The target is an AcrR family transcriptional regulator from Novispirillum itersonii.

Target sequence: MTLFLEQGFERTSLSDILRHSKGSRSTLYEAFGNKEGLLRAMVREACHRVWDTVDPGADGEDCPGVSATREDLTAFGLHFLRTVMSPGSIAVYRIMAAEGTRFPDIARQFYDEGPKLLTDRLTAVFRRGQAEGLLMDGDARLMAQIFIGTLFSDFHVRRTLGLAPVIEEQEMAYRVGVAVDVFLTGAGRRRGG

Starting minibinder sequence: MSSSNSFFTEKEKKAAVEFLKELREKAGEADKEKFSKLIEAAKNGDSIAFIAIFEILRYADNN

Modelled complex:
Amino acid sequence: MTLFLEQGFERTSLSDILRHSKGSRSTLYEAFGNKEGLLRAMVREACHRVWDTVDPGADGEDCPGVSATREDLTAFGLHFLRTVMSPGSIAVYRIMAAEGTRFPDIARQFYDEGPKLLTDRLTAVFRRGQAEGLLMDGDARLMAQIFIGTLFSDFHVRRTLGLAPVIEEQEMAYRVGVAVDVFLTGAGRRRGG
Amino acid sequence: MSSSNSFFTEKEKKAAVEFLKELREKAGEADKEKFSKLIEAAKNGDSIAFIAIFEILRYADNN
Repeated sequence: MTLFLEQGFERTSLSDILRHSKGSRSTLYEAFGNKEGLLRAMVREACHRVWDTVDPGADGEDCPGVSATREDLTAFGLHFLRTVMSPGSIAVYRIMAAEGTRFPDIARQFYDEGPKLLTDRLTAVFRRGQAEGLLMDGDARLMAQIFIGTLFSDFHVRRTLGLAPVIEEQEMAYRVGVAVDVFLTGAGRRRGG
Repeated sequence: MSSSNSFFTEKEKKAAVEFLKELREKAGEADKEKFSKLIEAAKNGDSIAFIAIFEILRYADNN
């Protein structure tokens, strides 16, 4: 409902429209199977959009030197925030929060193809950063989870609840810069001097 | 190569467009332009249209 309301549809008008449109649902469900099939398609697309924007740990791809450097983590963080803070991504998060327990296989798909996949790939980046001397030794998966958590901060929650406006590009860049600085100060390999 | 345009099939896009057109036909004047924008989004496979359709269906099931 939140995305629908953000586009300015009035609830009274919607009630009248829906009262007279029950027959048109059958054509829609022929294409998607049912409402669950529509949700599954939406989740698949949303997760794939995140993947298209971020590839932090691809082996054998055009990512030589992609590791836990300030430059790479900043680029990752900015692309990540642009994607997850978008109105569409926020809307899918809200729907999954409301419907996930009713559709556990779709909730599993959302987690496995979104958050889990992202965490797994960033973990690989951090393990490579440890091997290259860029990061201190330690639990690379926990470091990845902490870094992702600092990118979210409280702003993603406020966006999800409708308590914050769409974030401007300069604000995203500032927040990413702070998150990367905090992470590398705490987790980076120390240098003499 | 990633297709950044759409993961929805032509059948799915067509069904979404027809659903939204029926809603637009029955909509009050204040909402017709909003449905027209969603129709164009659906033609292009933009996920915003499919999210809106899902929210509409969820509202209908709760009322």

The structures and binding outcomes here are all computed predictions, with no affinity measurements behind them.

Is the binder with I48->M, Y59->H and D61->Q expected to keep, gain or lose binding against the reference, the best design so far (at this step, the starting one)?

Result: Likely to lose binding. Binder D61 forms salt bridges with target R25 and K35, while neutral Q61 finds no lasting partner. H59 trades the tyrosine's contacts with target M1, L14, S15 and L18 for a hydrogen bond to R11, and M48 shifts from target L3 to L5. The lost charge pairing may matter, but the three substitutions cannot be judged separately.

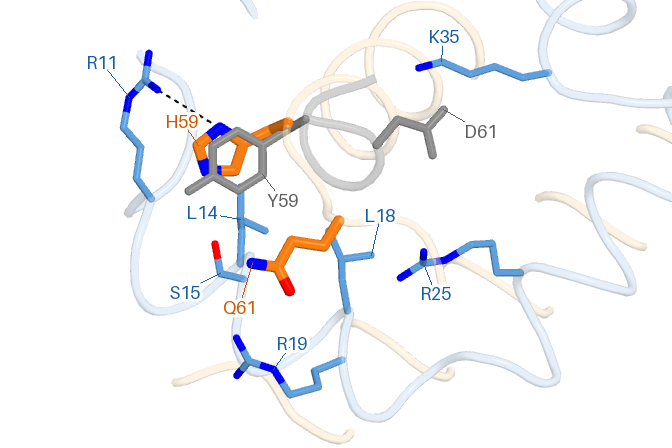
Y59->H and D61->Q near target R11, S15, R25 and K35, with old side chains gray, new ones orange and target residues blue. In every panel, a dashed line is a polar contact in that particular model; the text follows the consensus of the predictions, so the two can differ.

Which is predicted to bind more tightly, the variant with F54->Y, I56->M and Y59->I or the reference?

Result: Neither; they look equivalent. In the binder's third helix, Y54 keeps the phenylalanine's contacts and adds a hydrogen bond to target E99. M56 loses target F4 and L14, and I59 cannot make the tyrosine's hydrogen bond to target S15. Gains and losses may cancel.

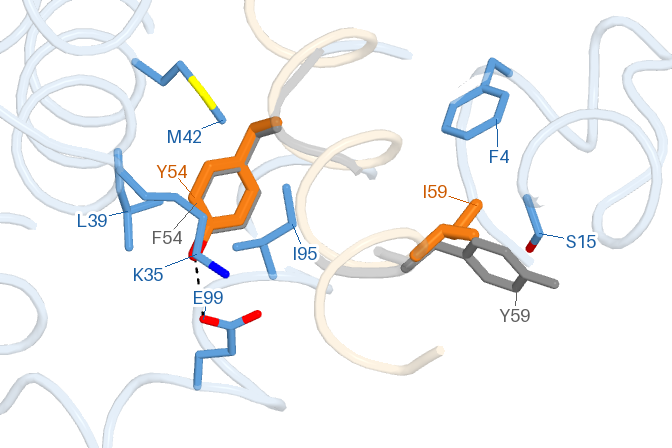
F54->Y and Y59->I with target F4, S15, M42 and E99.

Is F50->V tolerated without loss of predicted affinity?

Result: No, predicted affinity falls. Binder F50, in the third helix, rests against target F32 and L38. Valine keeps F32 and touches M42 but loses L38, which suggests that this hydrophobic patch needs a larger side chain.

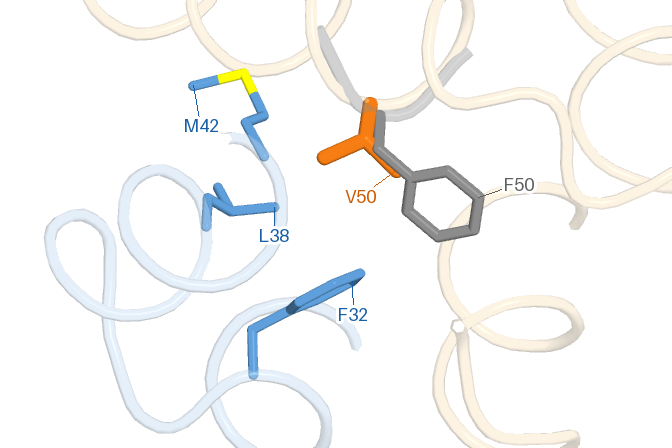
F50->V beside target F32, L38 and M42.

Is modelled binding better after K34->L, F35->M and I51->L, or not?

Result: No, it is much worse. In the binder's second helix, L34 gives up the lysine's hydrogen bond to the backbone of target G8, and M35 keeps target F9 but loses I17. In the third, L51 leaves target L3 and A91 and picks up L5. A looser hold around the target's G8 and F9 loop is a plausible cause, though no substitution is isolated.

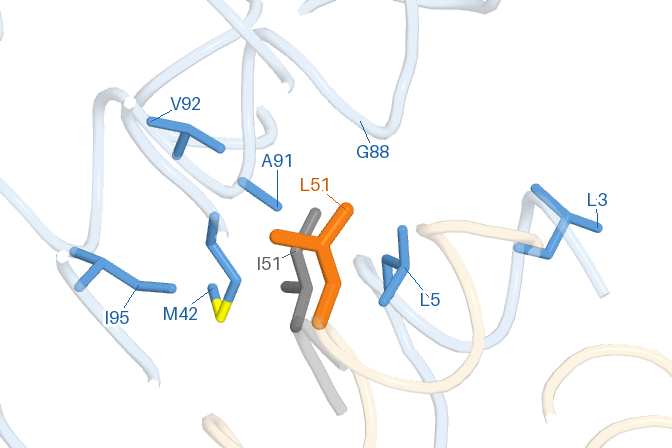
I51->L among target L3, L5, M42, A91 and V92.

Would the N63->Q variant be expected to bind more weakly than the reference, or more strongly?

Result: Probably neither; they are roughly equal. N63, the binder's last residue, has no stable contact, and the longer glutamine only grazes target S15. This end seems to contribute little.

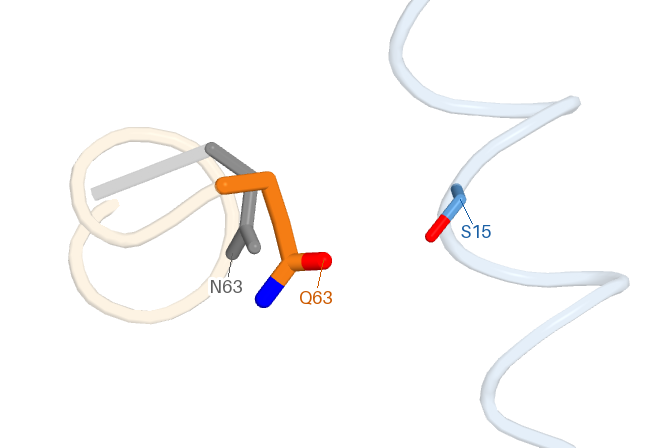
N63->Q near target S15.

Is the E55->M variant expected to keep, gain or lose binding?

Result: Likely to lose binding. From the third helix, binder E55 hydrogen-bonds to the backbone of target M1, L3 and F4. A carboxylate suits the exposed backbone NH groups at the start of a helix. Methionine merely lies against target L5, so the missing hydrogen bonds probably explain the decline.

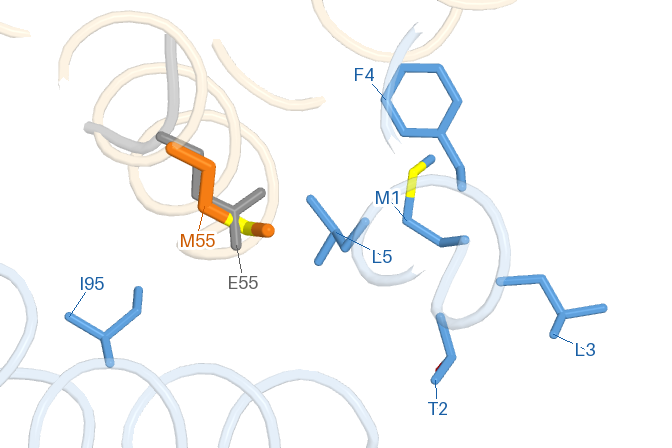
E55->M beside target M1, L3, F4 and L5.

Compare the N5->R variant with the reference: which is predicted to bind more tightly?

Result: The N5->R variant, which becomes the reference. Binder N5, in the opening loop, has no regular partner, whereas the long, positive arginine forms a salt bridge with target D52. Nearby, binder F7 gains contact with D52 and a backbone hydrogen bond to target R44, and binder F8 reaches target M42. The new charge pair may help seat the whole loop.

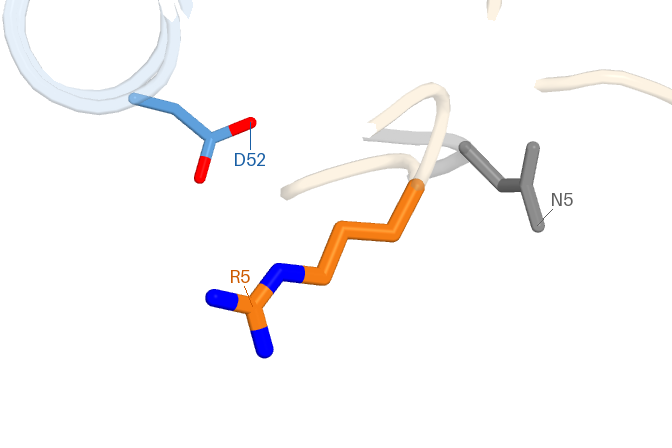
N5->R with target D52.

Are K26->T, D31->V and F54->A tolerated together without loss of predicted affinity?

Result: No, predicted affinity drops sharply. Binder F54 sits among target K35, L38, L39, M42 and I95, a pocket that alanine hardly reaches. T26 lacks the lysine's hydrogen bond to the backbone of target H20, and V31 loses the aspartate's bond to target S13. The emptied pocket is a likely contributor, but all three helices lose contacts at once.

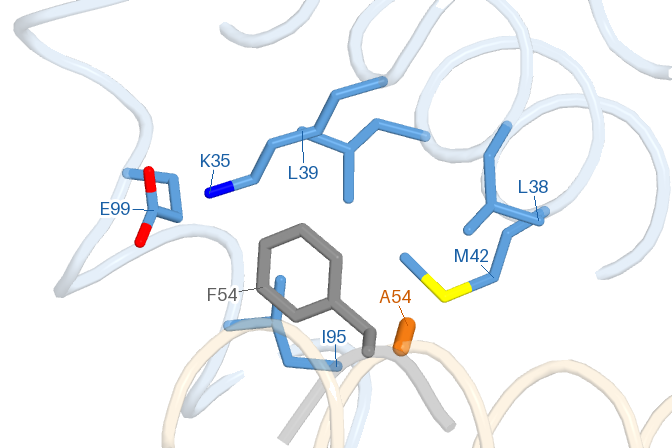
F54->A among target K35, L38, L39, M42 and I95.

Is modelled binding better after F35->L, F50->Y and E55->L, or not?

Result: No, it is far worse. Binder L35 still touches target F9, and binder Y50 still meets target F32 and L38. L55, however, loses the glutamate's hydrogen bond to the backbone of target L3 and makes no lasting contact. That echoes E55->M, although the other substitutions may add to the loss.

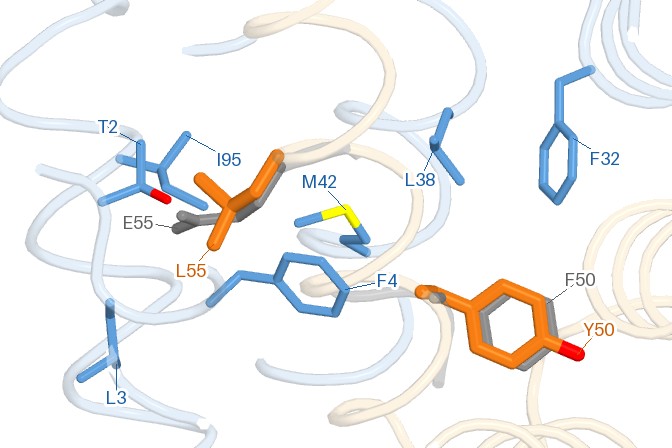
F50->Y and E55->L with target L3, F4, F32 and L38.

Would the variant with K11->N, F54->M and E55->R be expected to bind more weakly than the reference, or more strongly?

Result: Much more weakly, most likely. In the binder's first helix, the shorter N11 scarcely reaches target A31. M54 touches the same residues as phenylalanine, but without a ring. R55 moves from the backbone of target L3 to that of L5 and brings its positive charge close to target R94. Repulsion may therefore compound the loss of the glutamate, though each substitution's share is unknown.

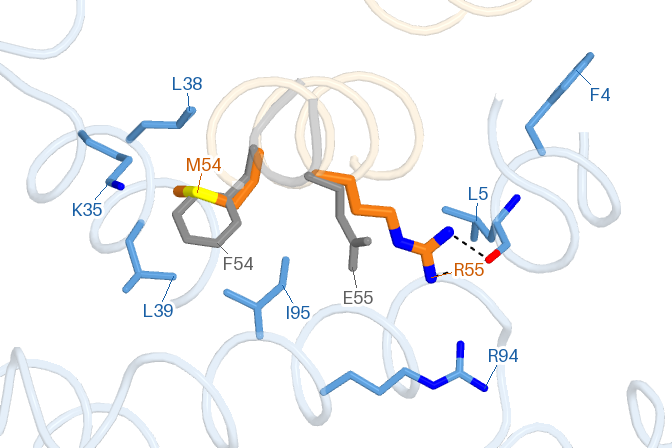
F54->M and E55->R with target L5, L38, R94 and I95.

Is the variant with F8->L, L23->Y and F54->E expected to keep, gain or lose binding?

Result: Likely to lose a great deal of binding. In the reference, binder F8 lies on target A41, M42 and E45, binder L23 meets target I17, and binder F54 fills its largely hydrophobic pocket. Burying a glutamate there would probably be costly, but the variant has no reliably modelled placement, so its contacts cannot confirm this.

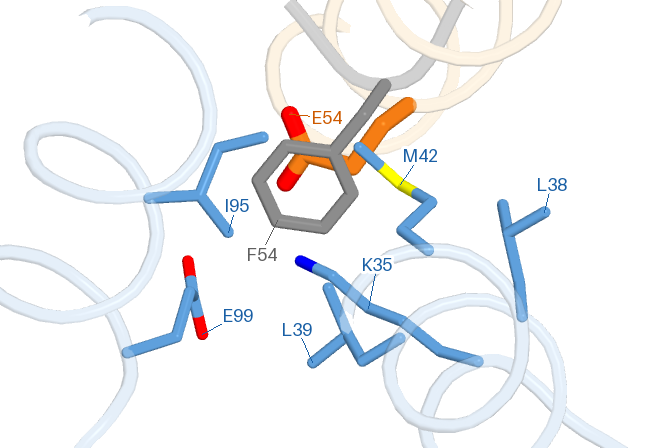
F54->E with target K35, L39, M42 and I95.

Compare the E12->D variant with the reference: which is predicted to bind more tightly?

Result: The reference. In it, E12 on the binder's first helix touches target F32 and forms a salt bridge with target R44. Aspartate keeps F32 but loses the bridge, and binder F7 loses its backbone hydrogen bond to R44. The charge is unchanged, so the shorter reach appears to be the problem.

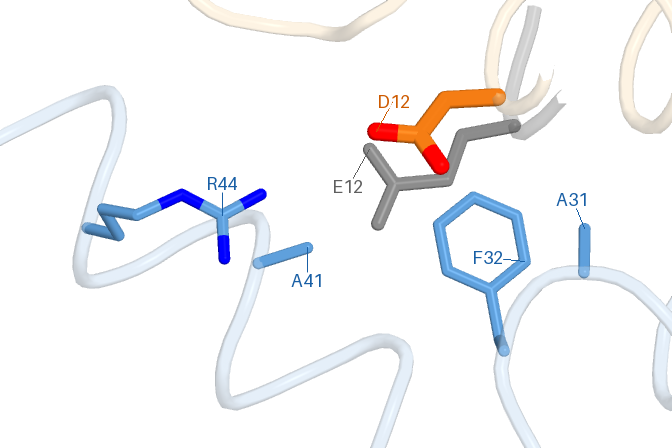
E12->D near target F32 and R44.

Is K34->T tolerated without loss of predicted affinity?

Result: No, and the predicted loss is large. Binder K34 stretches along target Q7, G8 and F9 and hydrogen-bonds to the G8 backbone. Threonine keeps none of this, and binder D31 and L38 also lose their links to target S13 and F9, respectively. Since leucine also misses the G8 bond, this site seems to need both length and a hydrogen-bond donor.

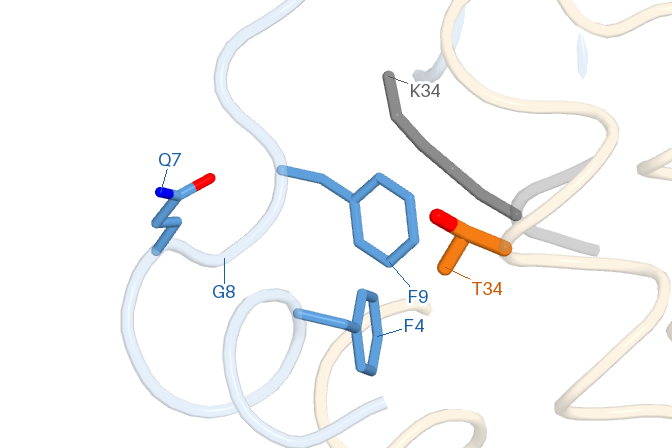
K34->T beside target Q7, G8 and F9.

Is modelled binding better after F54->Y alone, or not?

Result: Better, yes, and Y54 joins R5 in the reference. The ring keeps its contacts with target K35, L38, L39, M42 and I95, while the hydroxyl hydrogen-bonds to target E99. That added bond probably accounts for the gain. In the earlier step with F54->Y, the substitutions at binder positions 56 and 59 may have masked the benefit.

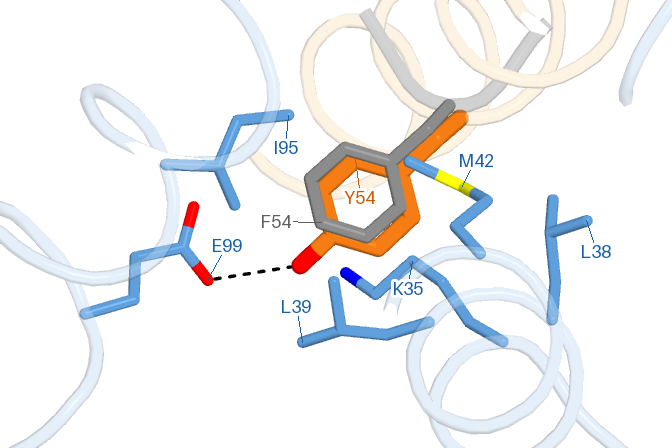
F54->Y with target K35, L38, L39, M42, I95 and E99.

Would the variant with F7->L, S47->L and I51->V be expected to bind more weakly than the reference, or more strongly?

Result: More strongly, most likely, and all three substitutions carry forward. In the binder's third helix, S47 only brushes target E45 and G88, whereas leucine nestles among M42, E45, A46, G88 and V92. The smaller V51 gives up G88 and V92, keeps M42 and A91, and gains target L3. In the loop, binder L7 keeps target H48 and moves its backbone hydrogen bond from R44 to E45. Better hydrophobic filling around position 47 is an attractive explanation, but this step tests only the combination.

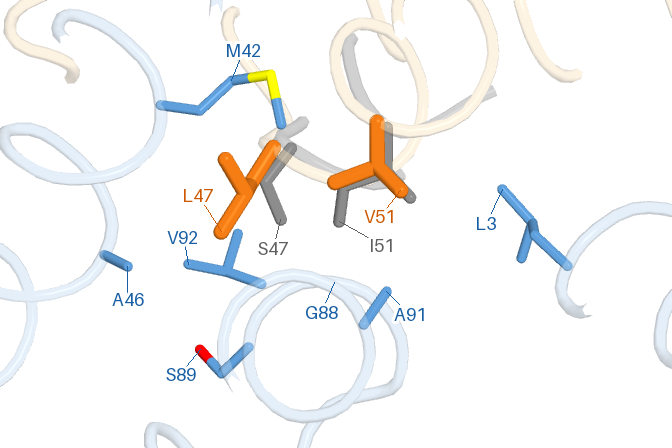
I51->V and S47->L among target L3, M42, A46, G88 and V92.

Is the variant with S3->G, L7->M and F8->I expected to keep, gain or lose binding?

Result: Likely to keep it, so the reference stands. Binder position 3 has no lasting contact either way, and binder M7 reproduces the leucine's contacts with target R44, E45 and H48. Binder I8 keeps target A41 and E45 but loses F32 and M42 at no evident cost, suggesting some latitude in this loop.

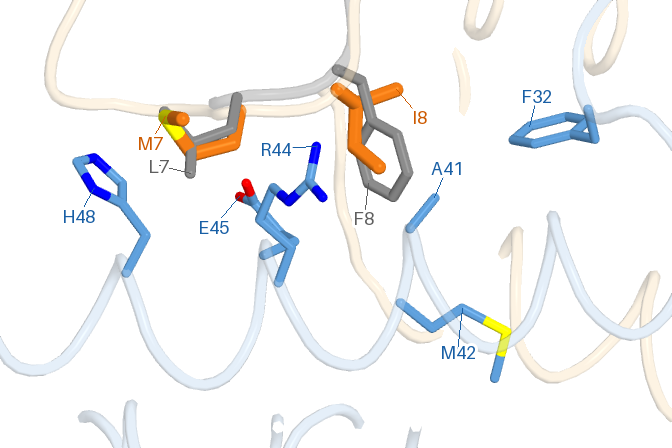
L7->M and F8->I with target F32, A41, R44, E45 and H48.

The best design overall carries N5->R, F7->L, S47->L, I51->V and F54->Y. It is predicted to bind far better than the starting design, with a confidently modelled interface.

Final sequence: MSSSRSLFTEKEKKAAVEFLKELREKAGEADKEKFSKLIEAAKNGDLIAFVAIYEILRYADNN

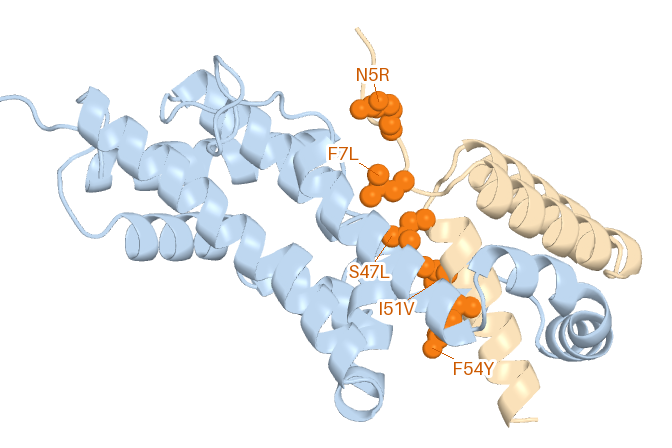
The whole final complex, with the target pale blue, the binder pale orange and side chains that differ from the start as orange spheres.

What does this target want from a binder?

The predictions favor a hydrophobic third helix held by well-placed polar groups. Binder position 54 does best with tyrosine, which fills the pocket around target L39, M42 and I95 and reaches E99. Position 50 prefers phenylalanine to valine against target F32 and L38. Leucine at 47 and valine at 51 are favored in combination with leucine at 7.

Around that core, the predictions favor binder E55 against the backbone of target L3, binder K34 against the backbone of target G8, and glutamate over aspartate at binder position 12. Binder R5 helps, although in the final model it makes a backbone hydrogen bond to target H48 in place of the D52 salt bridge. Binder D61, paired with target R25 and K35, also looks worth keeping, though it is never changed alone.

The predictions discourage shortening binder positions 12, 34 or 50, or making 55 hydrophobic. On the weaker evidence of combined substitutions, they also discourage a positive charge at 55 and a tiny or acidic side chain at 54.